The target is a bacterial protein containing an N-acetyltransferase domain. Its binding site consists mostly of loops, with a few helical residues, and is addressed here by a 94-residue helical minibinder.

Target sequence: MVEISGNKVVLKKATDKDINELYFWKYEEKKQEAKKWNGPYIPEEKVTKEEYEKTWEEEIFPNIPASLVIKSEGKAIGYVGSYWVGRNTNWLETGIVIYDSDFWNGGYGSEAYKLWIDYLFTSTTVHRLGMSTWSGNVRMMKVAAKLGMKEEARIRDARIVNGEYFDAIKMGILKKEWVQKGFSIFSL

Starting binder sequence: MSEALRKIRDEFLKEIKKILKSDADNRDIGSAFLHAAVQAIMAVKDEEKKRKIASIKEDFYYKLPEKGGELSKKELKEMIKEHAEKIVKVIEEN

Predicted starting complex, target first:
Amino acid sequence: MVEISGNKVVLKKATDKDINELYFWKYEEKKQEAKKWNGPYIPEEKVTKEEYEKTWEEEIFPNIPASLVIKSEGKAIGYVGSYWVGRNTNWLETGIVIYDSDFWNGGYGSEAYKLWIDYLFTSTTVHRLGMSTWSGNVRMMKVAAKLGMKEEARIRDARIVNGEYFDAIKMGILKKEWVQKGFSIFSL
Amino acid sequence: MSEALRKIRDEFLKEIKKILKSDADNRDIGSAFLHAAVQAIMAVKDEEKKRKIASIKEDFYYKLPEKGGELSKKELKEMIKEHAEKIVKVIEEN
Repeated sequence: MVEISGNKVVLKKATDKDINELYFWKYEEKKQEAKKWNGPYIPEEKVTKEEYEKTWEEEIFPNIPASLVIKSEGKAIGYVGSYWVGRNTNWLETGIVIYDSDFWNGGYGSEAYKLWIDYLFTSTTVHRLGMSTWSGNVRMMKVAAKLGMKEEARIRDARIVNGEYFDAIKMGILKKEWVQKGFSIFSL
Repeated sequence: MSEALRKIRDEFLKEIKKILKSDADNRDIGSAFLHAAVQAIMAVKDEEKKRKIASIKEDFYYKLPEKGGELSKKELKEMIKEHAEKIVKVIEEN
């Protein structure tokens, strides 16, 4: 069973309890502060709990889950995820959401994302990992850059957030670049 | 060899048997092997064993063809078998 421990967070396969906690954050929590940053230009349609539970069964490769829960201090605070942009060329993009704003500072997201990228590079045949964000999410761009991701595309004015135009941003990193940075928990 | 190491070896070999019988495409088979190796790395406690298994896993990864190169499924499974045998030897070392 997948479990990846860091200093501040653990990434693991979600339990039913974790899924219930994340469903509350995603669809029922009043403030929805995370949605202001994580794809605010994407309409969000509430799904049933049963439909949501099924998404946690998705695998990007056999036995490799598409998503893991981020746990800290016994709480499900968010998740890391992945999705195919182009399966035939091993083009995988990754994402992270921290719902609980108490955990937005202090390196929880950075550690979780680092662990996720390392897990994917070490456990699969992918040769690169990407991510998509928008020019207003400076925090996410900085986290990605610190991990060695490079801006690979900027599509000007491709997003509208709160009535203003922003750029669509793609960033990415190659496995050989990841290895050079020395971030792997499976060193050597 | 300890009971813990015997369990790790047996679980690893169980996964390798599944991989060698699989009809999945080469990317899925390759990733299944890498995943099995990572599970073994996480399970062993000895840091030297972790390093040796990781080295064998990375050797497998860098022997996979780049950019449209090809291994037949037979060649890939043969390479998996060879690397799996090396990993088993590391697990079994005193």

The binder's second helix lies against target residues F61 to I64, R87, T122 to T125 and F186, while its third helix reaches T122, T125 and K175. All structures below are computational predictions, and each outcome reflects an assessment of the modelled interface rather than a measurement.

## Mutant 1: R27Q

Binder R27, in helix 2, rests against target R87 and hydrogen-bonds to its backbone, bringing two positive charges together. The R27Q mutant scores above the starting design and becomes the current lead. Glutamine keeps both contacts and adds a hydrogen bond to target N90, so it probably offers a similar fit without the repulsion.

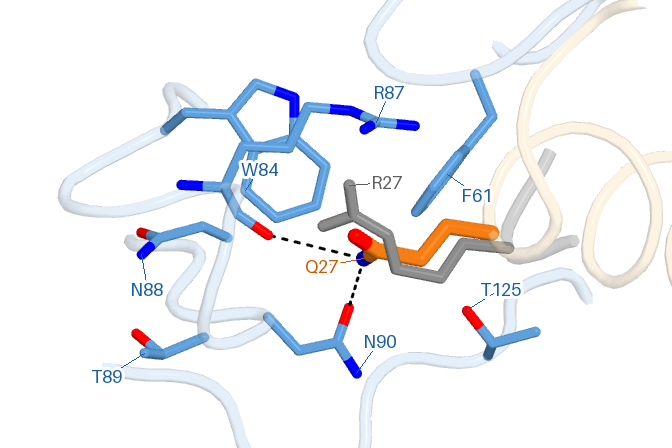
R27Q near target R87 and N90, with the old side chain in gray, the new one in orange and target residues in blue. Throughout, dashed lines are the polar contacts of just the one model drawn; a bond that most other predictions lack is treated as absent in the text.

## Mutant 2: D28F/G30L/S55I

In helix 2, binder D28 touches target P62 and forms a salt bridge with R87, while G30 grazes target T125. S55, in helix 3, has no stable contact. The triple swap is a far poorer predicted binder than the current lead and cannot be placed reliably on the target. A lost salt bridge or added bulk could be responsible.

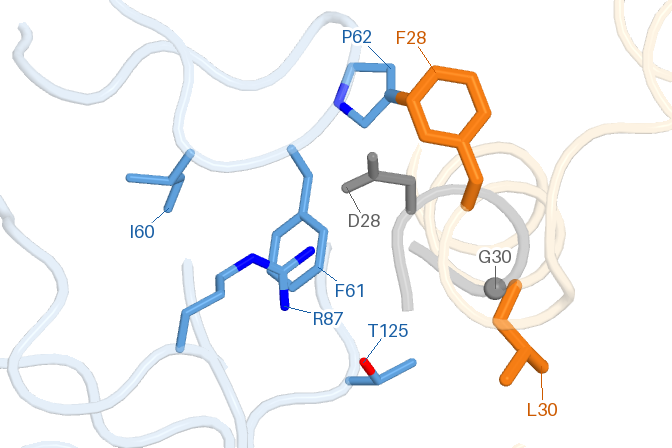
D28F and G30L beside target P62, R87 and T125.

## Mutant 3: V38S

Binder V38, further along helix 2, sits against target T122, S123 and F186. Serine here is predicted to destabilize the complex severely, leaving the binding geometry uncertain. A smaller, polar side chain probably cannot replace valine's nonpolar packing.

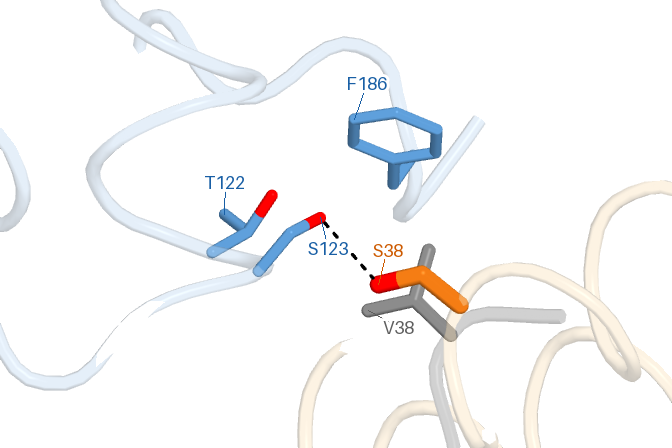
V38S with target T122, S123 and F186.

## Mutant 4: D28V

This swap removes the binder carboxylate that pairs with target R87 next to P62. The mutant scores below the current lead. Valine contacts target F61 and P62, and binder Q27 shifts from R87 toward N90 and T125. The added nonpolar contact apparently does not make up for releasing R87.

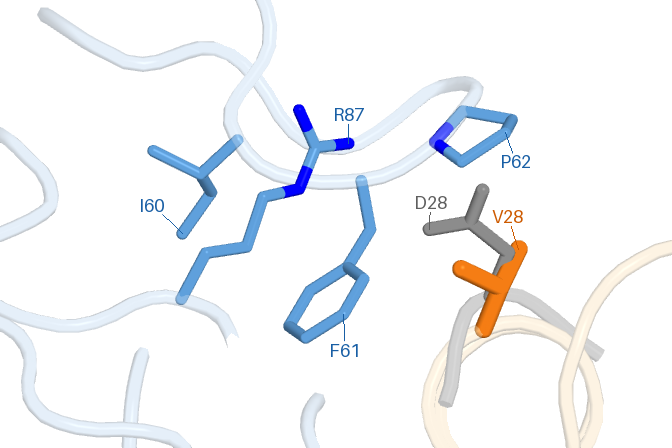
D28V among target F61, P62 and R87.

## Mutant 5: Q27K

Binder Q27 hydrogen-bonds to target N90 and the backbone of R87. With lysine in its place, the design is a poorer predicted binder. K27 lies against both residues and bonds to the target's N88 backbone, but it returns a positive charge to the vicinity of R87, the same likely drawback as the original arginine.

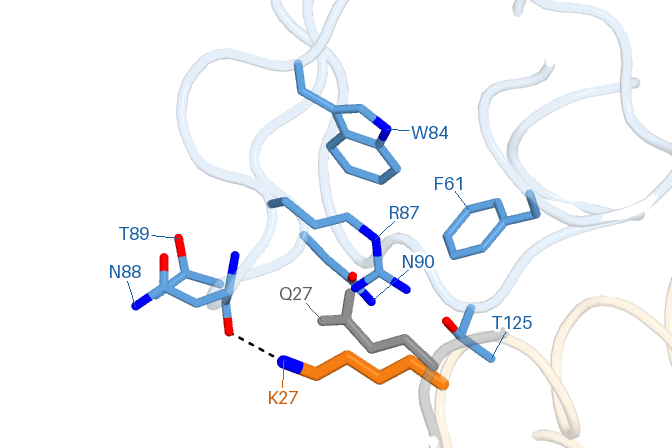
Q27K facing target R87, N88 and N90.

## Mutant 6: S31L/L34G/E58D

In helix 2, binder S31 touches target F61 and T124 and hydrogen-bonds to T125, while L34 covers target S123 to T125. E58, in helix 3, forms a salt bridge with target K175. Together the swaps score far below the current lead, and no dependable binding mode emerges. Crowding at 31, lost packing and helix stability at 34, or shorter reach at 58 could each contribute.

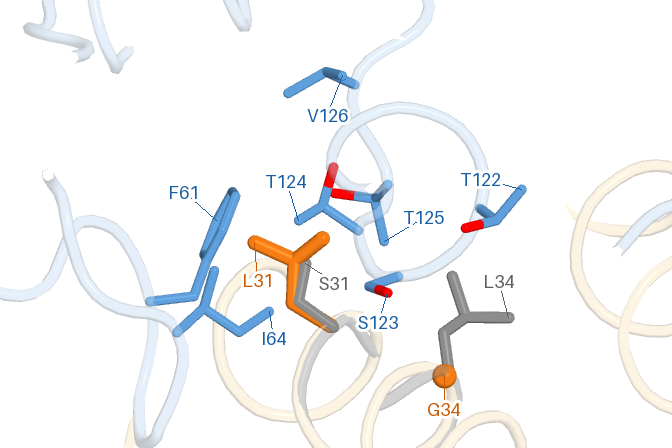
S31L and L34G, overlaid on the earlier design's pose, near target F61 and S123 to T125.

## Mutant 7: Q39F

Binder Q39, in helix 2, only brushes target M1. Phenylalanine makes this a much poorer predicted binder, with no well-defined position on the target. Glutamine's marginal contact does not explain so large an effect.

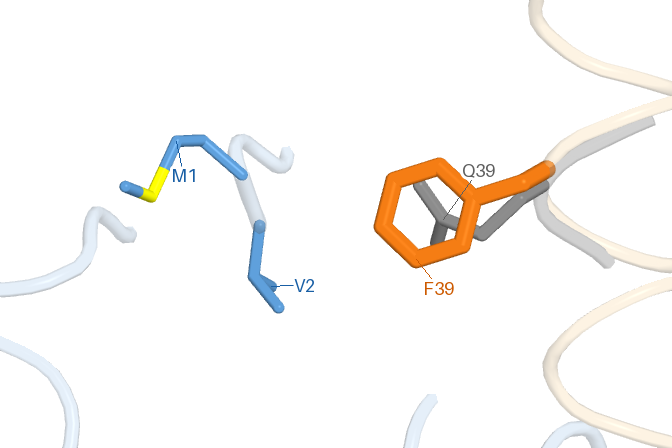
Q39F near target M1 and V2.

## Mutant 8: L34M

Binder L34 lies across target S123, T124 and T125. The swap to methionine is predicted to stabilize the complex and is carried forward with R27Q. M34 packs against T124 alone, binder Q27 gains a hydrogen bond to target R87, and binder S31 loses its contacts with T124 and T125. The flexible, unbranched side chain may let the helix settle more favorably, although the contacts alone do not establish why.

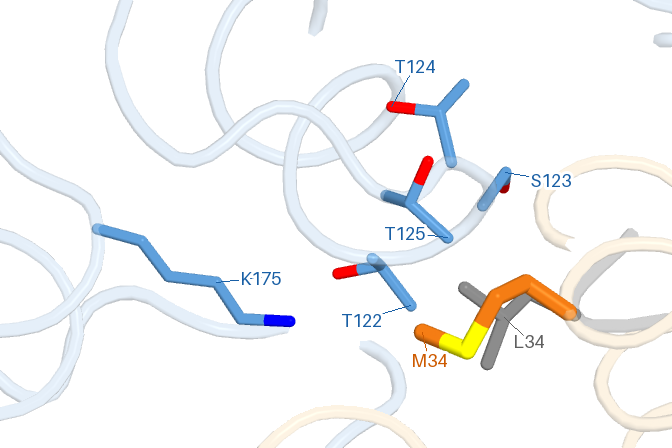
L34M against target S123, T124 and T125.

## Mutant 9: D28S

Serine replaces binder D28, which still touches target P62 and pairs with R87. The result scores below the current lead. S28 keeps the P62 contact and hydrogen-bonds to R87. Binder S31 regains target T124 and T125, but Q27 loses target N90 and H35 loses target N63. Since valine also fell short, the negative charge itself probably matters.

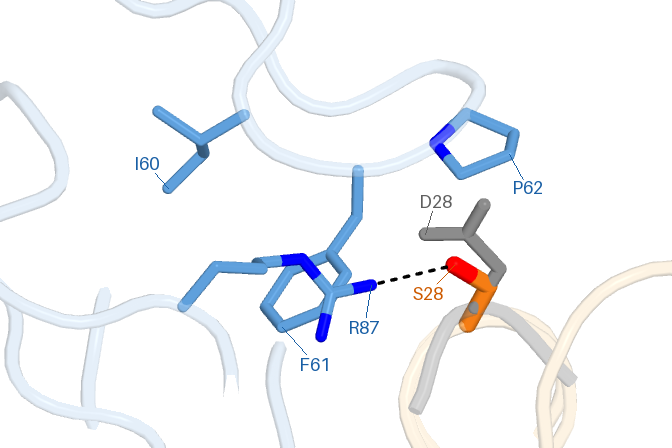
D28S beside target P62 and R87.

## Mutant 10: K57T

Binder K57, in helix 3, hydrogen-bonds to the backbone of target T122 while lying near the like-charged K175. Threonine is predicted to destabilize the complex greatly. It makes no lasting target contact, and the salt bridge from binder E58 to K175 disappears, although S31 recovers its threonine contacts. Lysine's reach seems to outweigh any charge repulsion.

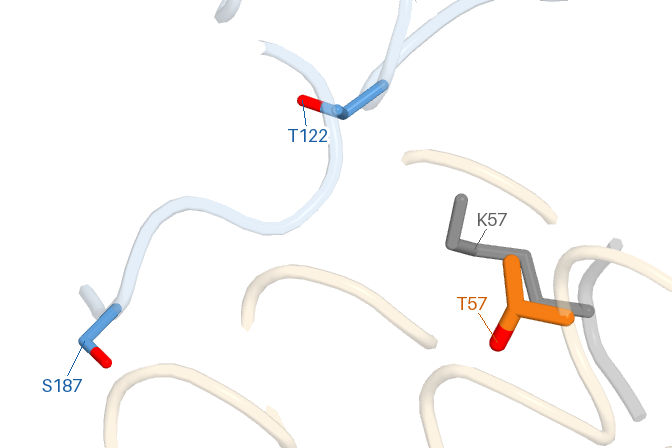
K57T with target T122 and S187.

## Mutant 11: Q27N/D28L/S31Y

Binder Q27 bonds to target R87 and N90, D28 engages P62 and R87, and S31 touches F61. Changing all three gives a far poorer predicted binder whose placement is unresolved. Loss of the salt bridge and the bulk of tyrosine are plausible causes, but their effects cannot be separated.

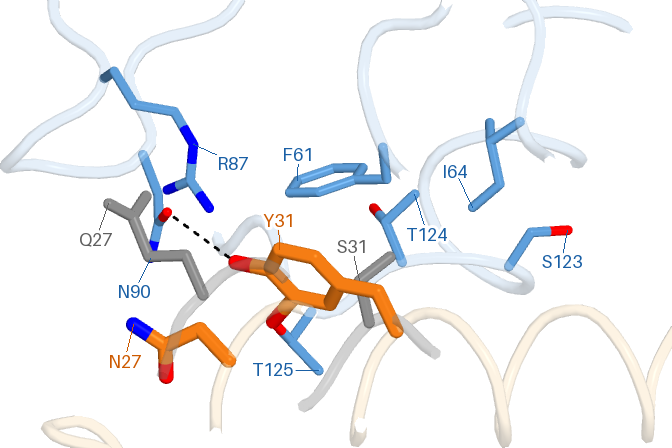
S31Y and Q27N near target F61, R87, N90 and T125.

## Mutant 12: Q27S/I41V/R51M

Of these binder residues, only Q27 steadily contacts the target, at R87 and N90; I41 in helix 2 and R51 in helix 3 do not. The mutant scores far below the current lead. S27 still hydrogen-bonds to both partners but loses the packing and backbone bond with R87. V41 meets target F186, M51 makes no steady contact, and S31 regains target T124 and T125. The cost may come from the looser hold on R87 or from changes within the binder.

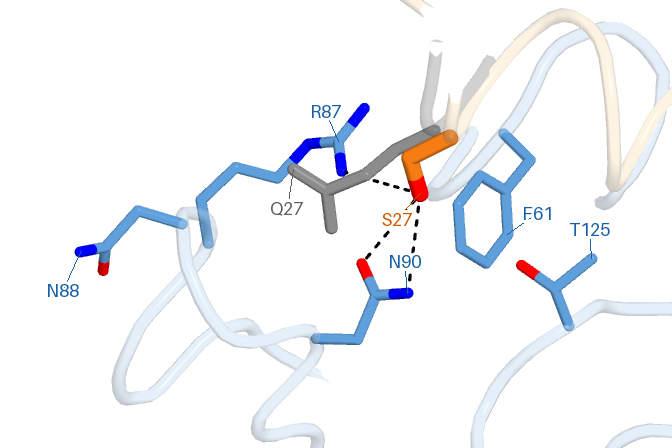
Q27S facing target R87 and N90.

## Mutant 13: S31I

In the current lead, binder S31 contacts only target F61. Isoleucine is predicted to destabilize the complex sharply, and no reliable arrangement is found. A larger, branched side chain probably does not fit where helix 2 runs close to the target.

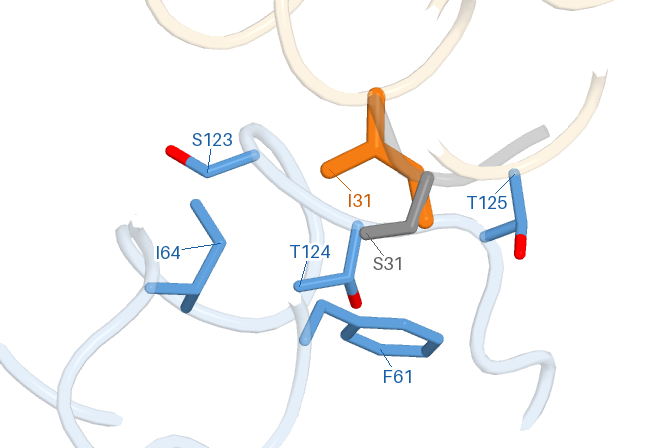
S31I among target F61, I64, T124 and T125.

## Mutant 14: K57V

Valine replaces the binder lysine that reaches the backbone of target T122. This mutant is a much poorer predicted binder. V57 scarcely reaches T122, and binder E58 again loses target K175 while S31 regains T124 and T125. As with threonine, a short, branched side chain appears unable to anchor helix 3.

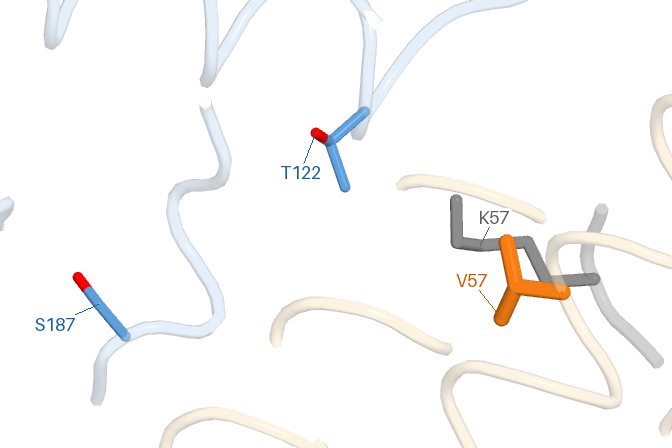
K57V beside target T122 and S187.

## Mutant 15: S31A/M34L/H35S

Along helix 2, binder S31 touches target F61, M34 touches T124, and H35 rests on N63 and I64. The combination scores far below the current lead, with no trustworthy model of the complex. It reverses the favorable methionine swap and probably sacrifices histidine's packing, but no swap can be singled out.

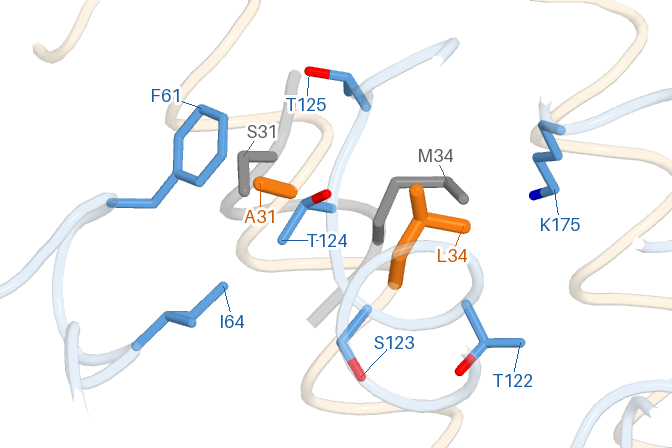
S31A and M34L near target F61, I64 and T124.

## Mutant 16: K7E/A24Y/A32S

Binder K7 in helix 1, A24 in the following loop and A32 in helix 2 all lack persistent target contacts. The mutant is a better predicted binder and becomes the current lead. Y24 packs against target P62, S32 grazes the same proline, and E7 stays out of contact. Aromatic rings pack well on proline, making tyrosine a plausible contributor, though it is not tested alone.

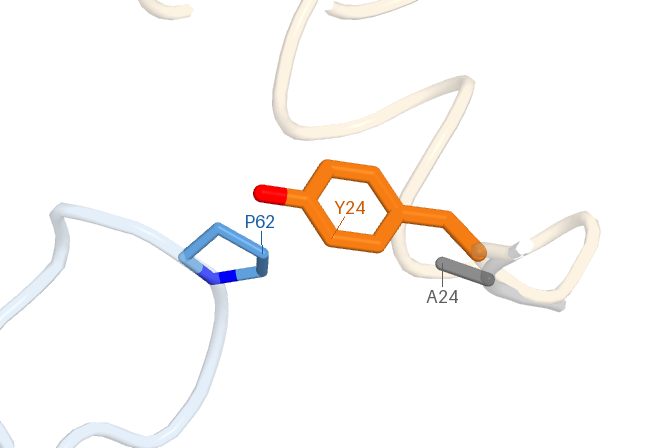
A24Y next to target P62.

## Mutant 17: S31E

Glutamate replaces binder S31 beside target F61. The mutant scores far below the current lead, and its position on the target is uncertain. As with isoleucine, size is the likely problem, perhaps compounded by burying a charge.

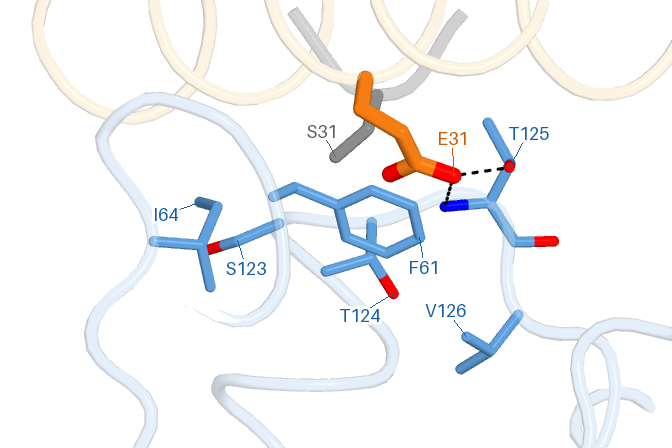
S31E among target F61, T124 and T125.

## The best design and what the target favors

The best design is mutant 16, which carries K7E/A24Y/R27Q/A32S/L34M relative to the start. It is a far better predicted binder than the starting design, with a confidently modelled interface.

Final binder sequence: MSEALREIRDEFLKEIKKILKSDYDNQDIGSSFMHAAVQAIMAVKDEEKKRKIASIKEDFYYKLPEKGGELSKKELKEMIKEHAEKIVKVIEEN

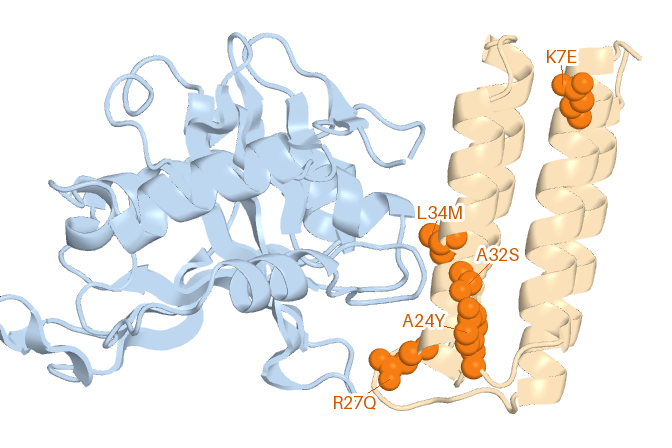
The final complex, with the target in pale blue, the binder in pale orange and side chains that differ from the start as orange spheres.

Around target R87, the predictions favor neutral glutamine at binder position 27 and negatively charged aspartate at 28; binder D25 also pairs with R87 in the final model. Along helix 2, they favor small serine at 31, methionine over leucine at 34 and nonpolar valine at 38, with H35 and M42 adding packing. In helix 3, they favor the long lysine at 57 reaching target T122, alongside binder E58 and Y61 at target K175. Tyrosine at 24 extends the interface over target P62, though its support comes only from a combined swap.

The predictions argue against positive charge at binder position 27, loss of the charge at 28, larger side chains at 31, serine at 38, phenylalanine at 39 and short, branched residues at 57.